Student: How does a nanobody grip a site where exposed strands mix acidic, polar and greasy side chains, and any polar group it buries needs a new partner? The target is a DUF2283 domain-containing protein from Actinomycetota.

Target: MAEISVKVDDSGGAYISLAAGEVRDSVQLDELEDAGRIAALESLVLHFDFYGRLIAVEVTSSASSALPPGLLDQAE

Starting nanobody: QVQLQESGGGLVQPGGSLRLSCAASGSPISDYVIGWYRQDPGKGRELVALISIGGGTNYAGSVKGRFTISRDNAKNTVYLEMSSLKPEDTAVYYCNALRQSDSYDIERFWGQGTQVTVSS

Modelled complex:
Amino acid sequence: MAEISVKVDDSGGAYISLAAGEVRDSVQLDELEDAGRIAALESLVLHFDFYGRLIAVEVTSSASSALPPGLLDQAE
Amino acid sequence: QVQLQESGGGLVQPGGSLRLSCAASGSPISDYVIGWYRQDPGKGRELVALISIGGGTNYAGSVKGRFTISRDNAKNTVYLEMSSLKPEDTAVYYCNALRQSDSYDIERFWGQGTQVTVSS
Repeated sequence: MAEISVKVDDSGGAYISLAAGEVRDSVQLDELEDAGRIAALESLVLHFDFYGRLIAVEVTSSASSALPPGLLDQAE
Repeated sequence: QVQLQESGGGLVQPGGSLRLSCAASGSPISDYVIGWYRQDPGKGRELVALISIGGGTNYAGSVKGRFTISRDNAKNTVYLEMSSLKPEDTAVYYCNALRQSDSYDIERFWGQGTQVTVSS
């Protein structure tokens, strides 16, 4: 059974866990050229397990601008 | 549970270099994804560099080529080597440790921060 959770923090960030598992690799998308055109990319970090599967998406700041409101309403 | 303490901040001239340290206690730093964040006055925190548990590193576009993150497991410490410093790098720098063992057990810890000021 999938265990999806959304947590927001006091700094305006959010952590969206897509699956149980240990984070092994993390990639910050601000390195992408498109980060200058797509503002959300400036704050996105993708988290992967040992098998290279995406298991979490993190927004380090400005989550209310970077994510749809319906997703944030599910936050604990 | 891990406790983090940053050090190495200070005042430098543009073009200068600094090395920040994030010393960990209570747990091995190798169990965590470690990130360096900075907070500009009037802005939220920006992730500038991270090192994965597997050892991969990546950087914000604004610091790539100038900053290097590294980890020394024997000293339980992560470093941020900053070179070619610019006035816009002025900020409080925070070390952050993250571990997820399942979707409801997310551990995140912050240090207290160290000030970096780049000014003539």

Tutor: We can compare changes to the nanobody, numbered sequentially along the chain rather than by an antibody scheme. All structures and effects come from computed predictions, not measurements. The best design so far is the reference.

Student: What does Val33Ile do in CDR1?

Tutor: Predicted affinity is about the same. Valine rests against target Ser26, and the larger isoleucine also reaches Val23. Elsewhere, Gly54 loses its backbone hydrogen bond to target Arg24, perhaps offsetting the gain. We keep valine.

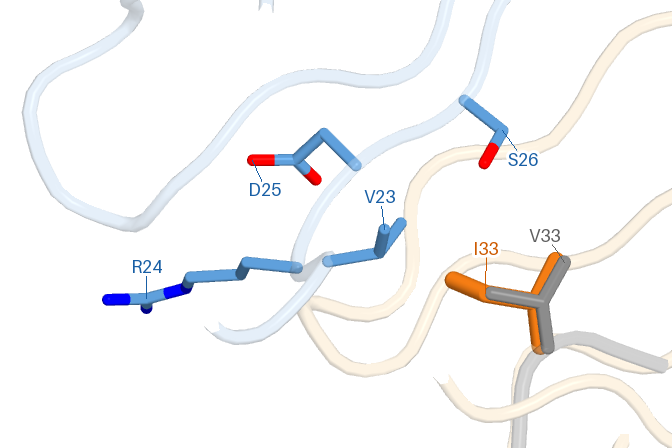
Val33Ile beside target Val23 and Ser26, with the old side chain gray, the new one orange and the target's residues blue. Only one of the repeated predictions is pictured each time, with dashes for its possible hydrogen bonds; the discussion ignores those that don't recur across predictions.

Student: And Val33Tyr, Tyr59Lys, Gln100Arg and Tyr104Asn together?

Tutor: That design is less likely to bind, by the model, and has no reliable pose. It replaces Gln100, a CDR3 residue that hydrogen-bonds to target Tyr15, Ser17 and the nearby backbone, but any of the four changes could be responsible.

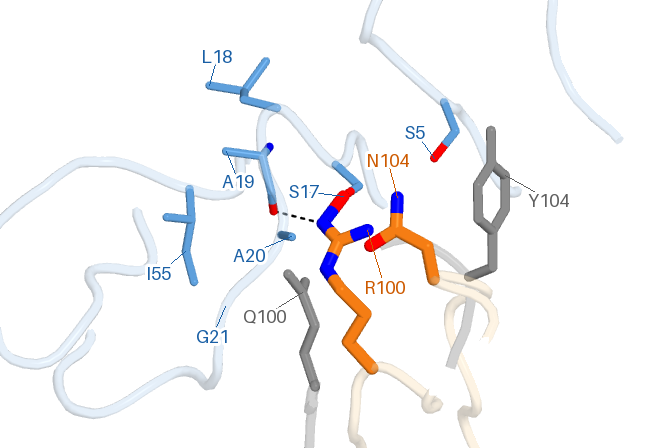
Gln100Arg and Tyr104Asn near target Ser5, Ser17 and Ala19.

Student: What about Gln100Leu alone?

Tutor: Predicted affinity is far lower, and the model cannot place the nanobody with confidence. Glutamine's amide can donate and accept hydrogen bonds, suiting target Tyr15, Ser17 and the backbone of Ala19 and Gly21. Leucine is similar in size but its side chain does neither, so that polar network probably matters.

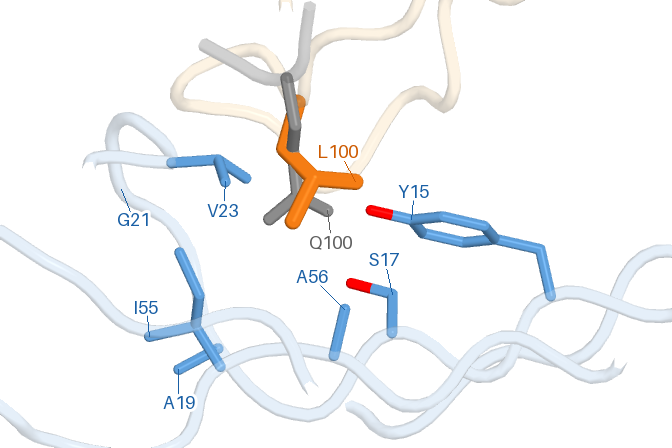
Gln100Leu among target Tyr15, Ser17, Ala19 and Gly21.

Student: Suppose we pair Tyr59Leu in CDR2 with Ser103Arg in CDR3?

Tutor: Predicted binding is essentially unchanged, so the starting design remains the reference. Residue 59 only grazes the target either way. Ser103 hydrogen-bonds to target Glu3 and Ser5; arginine bonds to Glu3's backbone and lies against Ser17 and Ala19, but forms no salt bridge. It looks like an even trade.

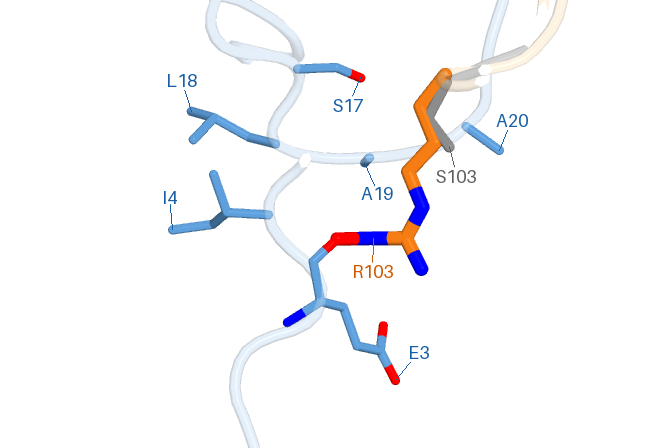
Ser103Arg near target Glu3, Ser17 and Ala19.

Student: What happens with Ile53Pro in CDR2?

Tutor: It is predicted to strengthen binding, and becomes the reference. Both residues lie against target Arg24, though proline, lacking an amide hydrogen, gives up isoleucine's backbone bond to it. Val33 gains contact with target Val23 while Gln100 loses it. The contacts don't explain the improvement; proline may hold the loop in a suitable shape.

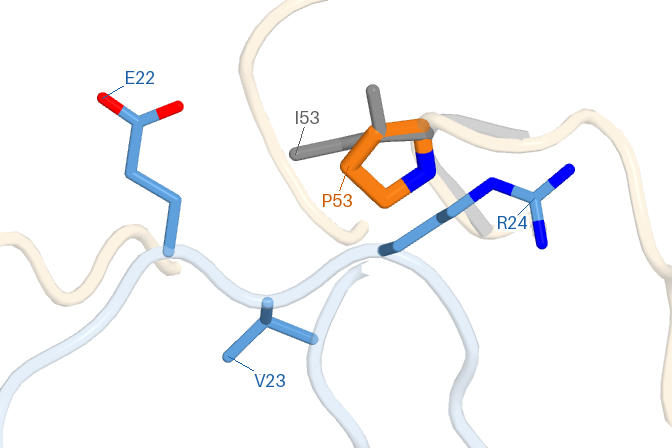
Ile53Pro beside target Glu22, Val23 and Arg24.

Student: How about Val33Pro, Ser101Asp, Asp102Glu and Ile106Val?

Tutor: Together they are predicted to impair binding. Pro33 keeps target Val23 but loses Ser26. In CDR3, Asp101 adds a backbone bond to target Gly21, Glu102 stays peripheral, and Val106 keeps isoleucine's contacts with Lys7 and Tyr15. Lost packing or extra negative charge near an acidic target could contribute, but neither is isolated.

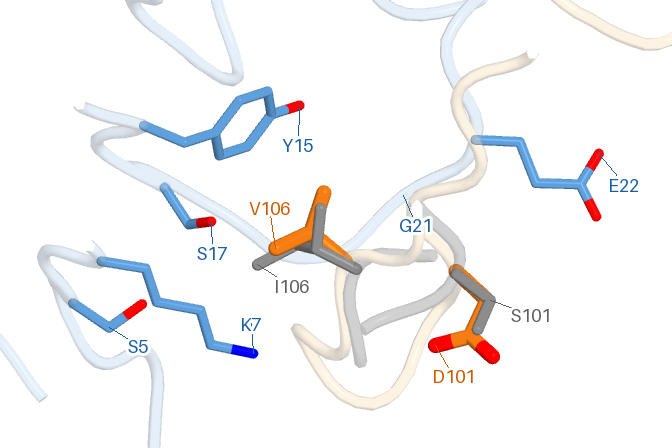
Ile106Val and Ser101Asp with target Lys7, Tyr15 and Gly21.

Student: And Pro53Val, Asn58Tyr, Gln100Asp and Ser101Asp?

Tutor: This design is predicted to bind more weakly, in a shifted pose. Val53 meets target Glu22 instead of Arg24, and Tyr58 lies against Ser26 instead of Val27 and Gln28. Shorter than glutamine, Asp100 keeps a bond to target Ser17 but loses those to Tyr15 and Ala19, while Asp101 hardly makes contact. That fits a need for glutamine, though the blame may be shared.

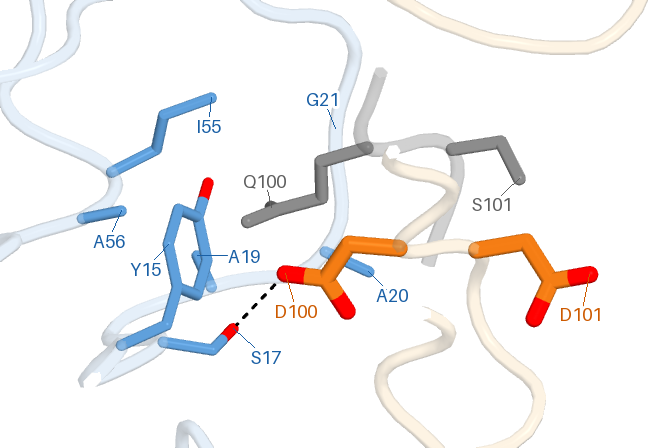
Gln100Asp and Ser101Asp near target Tyr15, Ser17, Ala19 and Gly21.

Student: What does Asp105His do in CDR3?

Tutor: It leaves predicted affinity about level. Neither side chain has a lasting contact with the target, which may be why removing the charge matters little. The reference still carries only Ile53Pro.

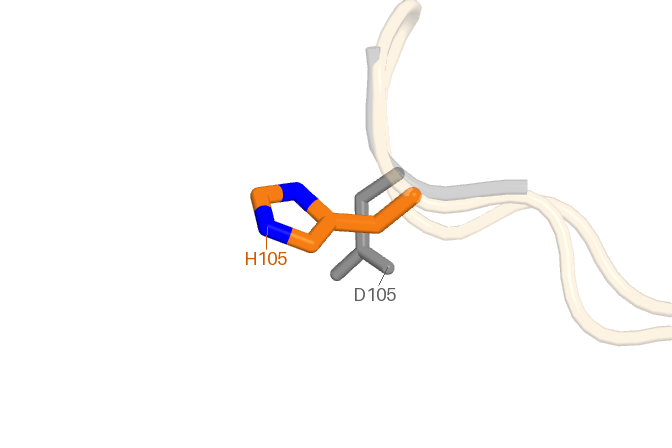
Asp105His, with no target residue close enough to be drawn.

Student: What of Ser52Ala, Gly54Ser, Tyr104Gly and Ile106Pro?

Tutor: The combination is predicted to bind more tightly, and all four carry forward. In CDR2, Ala52 still rests on target Asp25. Ser54 keeps glycine's backbone bond to Arg24, packs against Arg24 and Asp25, and hydrogen-bonds to Asp25, a natural partner for a hydroxyl.

In CDR3, Tyr104's contacts with target Ile4 and Ser5 give way to a bond from Gly104's backbone to Ser17, which Gln100 releases. Pro106 keeps the packing on target Lys7 and Tyr15. Flexible glycine near rigid proline may help the loop settle, but no single change can claim the gain.

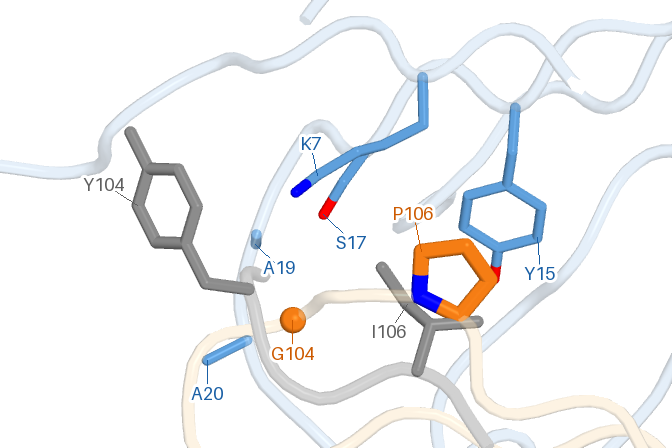
Tyr104Gly and Ile106Pro near target Lys7, Tyr15 and Ser17, with the old binder laid onto the new pose.

Student: What if we then make Ser54Gly and Gly104Phe?

Tutor: Predicted affinity is lower. Gly54 retains the backbone bond to target Arg24 but loses serine's packing and its bond to Asp25. Phe104 keeps the Ser17 bond and adds packing on target Ser17, Ala19 and Ala20, while Gln100 loses Val23. The missing hydroxyl, the added bulk or both may be responsible.

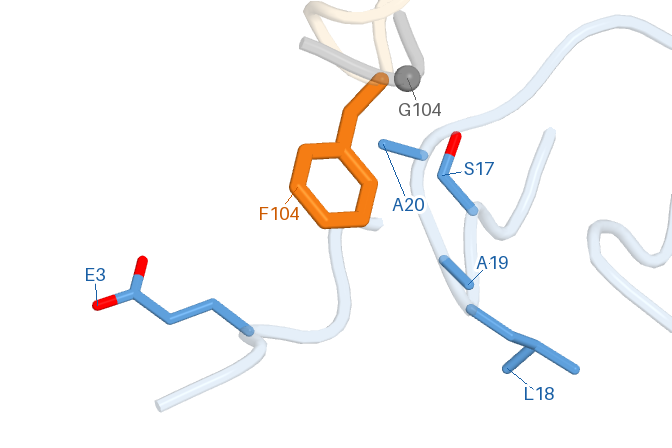
Gly104Phe beside target Ser17, Ala19 and Ala20.

Student: And Pro53Ala, Tyr59Asp, Asp102Pro and Gly104Asp?

Tutor: That design is far less likely to bind, by the model. Ala53 regains a backbone bond to target Arg24, and Pro102 remains marginal. But Asp59 loses tyrosine's backbone bond to target Glu31, and Asp104 loses the bond to Ser17. Asp59 also brings negative charge near target Asp30 and Glu31, so repulsion is one plausible contributor.

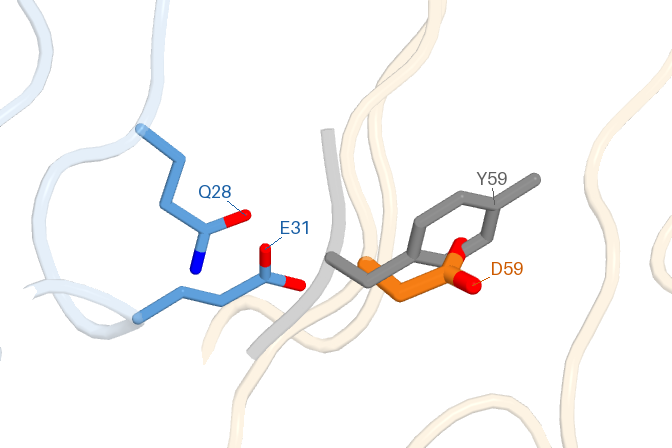
Tyr59Asp near target Gln28 and Glu31.

Student: How does Asp105His fare on the present reference?

Tutor: Predicted binding again hardly moves, so the reference stays. Here Asp105 forms a salt bridge with target Lys7, and histidine packs against that lysine instead. The bridge seems dispensable, as ion pairs exposed to water often are.

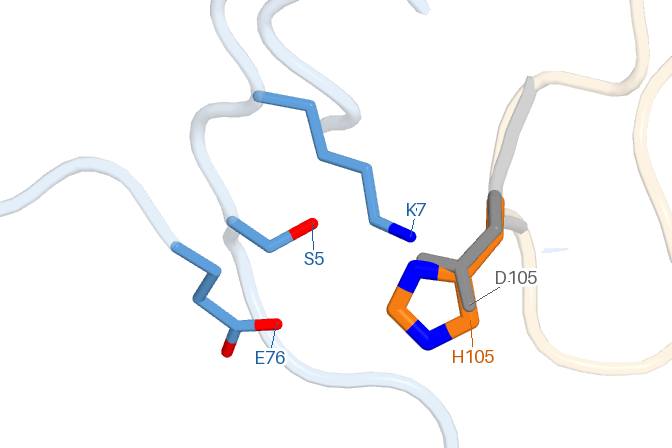
Asp105His near target Ser5, Lys7 and Glu76.

Student: And Asn58Gly together with Asp105His?

Tutor: This pair is predicted to improve binding, and becomes the reference. In CDR2, Asn58 packs against target Val27 and Gln28, whereas glycine makes only faint contact. His105 gives up the Lys7 bridge and just brushes target Ser5 and Glu76. Meanwhile Leu50 reaches target Val45, and Tyr59's backbone bonds to Gln28. Since Asp105His alone makes little difference, glycine is the likelier cause, perhaps by letting its neighbours approach the target.

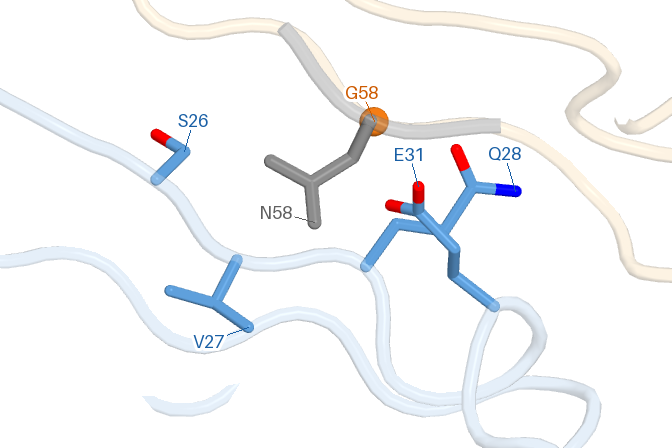
Asn58Gly beside target Val27, Gln28 and Glu31.

Student: What does Gly58Gln do from there?

Tutor: It is predicted to weaken binding. Glutamine packs on target Val27 and Gln28 and bonds to Gln28's backbone, but the nanobody's Leu47 loses its backbone bond to Gln28 and Leu50 loses its packing there. A side chain at 58 seems to obstruct its neighbours, which also fits the asparagine and tyrosine designs.

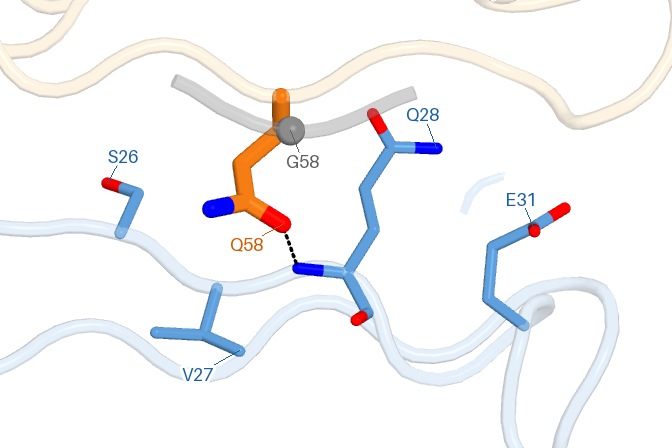
Gly58Gln beside target Ser26, Val27 and Gln28.

Student: What about Ala52Ser, Gly104Phe, His105Asp and Pro106Ile?

Tutor: By the model, the nanobody is less likely to bind. Ser52 adds a bond to target Arg24's backbone, Asp105 finds no stable partner, and Ile106 packs where proline does. Phe104 trades the bond to target Ser17 for packing on Glu3 and Ser5. Gln100 regains Ser17 but loses packing on Tyr15 and Val23. This fits a preference for glycine at 104, without isolating it.

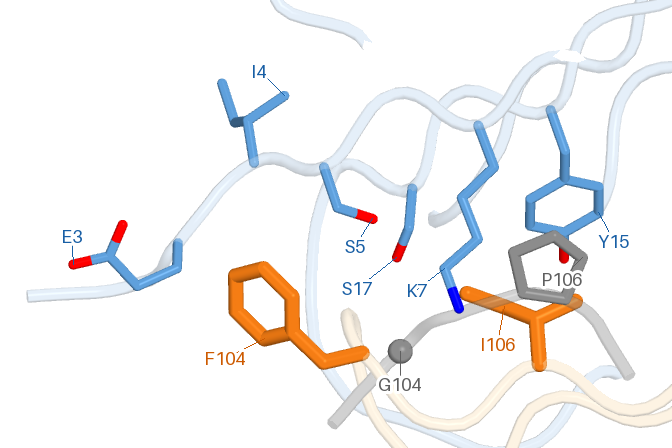
Gly104Phe and Pro106Ile near target Glu3, Ser5, Lys7 and Tyr15, with the old binder laid onto the new pose.

Student: And Leu50Val with Gly56Leu, both in CDR2?

Tutor: The pair is predicted to bind more weakly. Leu50 spans target Ser26, Gln28 and Val45, while the shorter valine only skims Gln28. Leu56 packs against target Asp25, which glycine scarcely reaches, and Ser54 loses its packing there. Lost reach, or a greasy group beside a carboxylate, could each be costly.

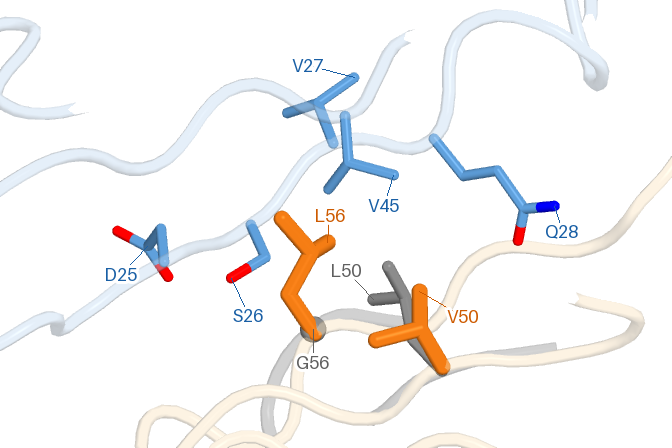
Leu50Val and Gly56Leu near target Asp25, Ser26, Gln28 and Val45.

Student: Which design is best overall?

Tutor: The one carrying Ser52Ala, Ile53Pro, Gly54Ser, Asn58Gly, Tyr104Gly, Asp105His and Ile106Pro. Its predicted affinity is far higher than the starting nanobody's, and its interface is modelled with confidence.

Its sequence: QVQLQESGGGLVQPGGSLRLSCAASGSPISDYVIGWYRQDPGKGRELVALIAPSGGTGYAGSVKGRFTISRDNAKNTVYLEMSSLKPEDTAVYYCNALRQSDSGHPERFWGQGTQVTVSS

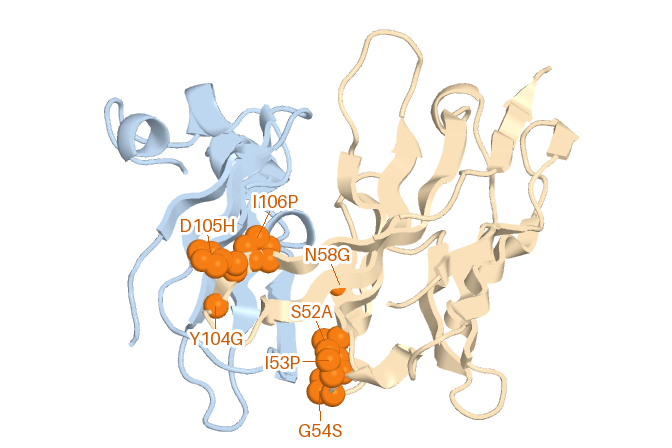
The whole final complex, with the target pale blue, the binder pale orange and side chains that differ from the start as orange spheres.

Student: So what does this target want from a binder?

Tutor: The predictions favor glutamine at 100, bonding to target Tyr15 and the backbone of Ala19 and Gly21. Along the target's stretch from Arg24 to Gln28, they favor proline at 53 and glycine at 58. With less certainty, since these changes come in groups, they favor a long hydrophobic side chain at 50, a small hydroxyl at 54 for target Asp25, and glycine at 104, whose backbone meets Ser17.

Around these, the nanobody's Leu47 lies on target Gln28 and Thr60, Leu98 and Pro106 rest on Tyr15, and Lys64 and Arg108 pair with Glu31 and Glu58. Position 105 accepts aspartate or histidine.

The predictions argue against a greasy residue at 100 and bulk at 58, and more tentatively against bulk at 104 or added negative charge near target Asp30 and Glu31. A side chain's extra contacts seem worth having only when its neighbours keep theirs.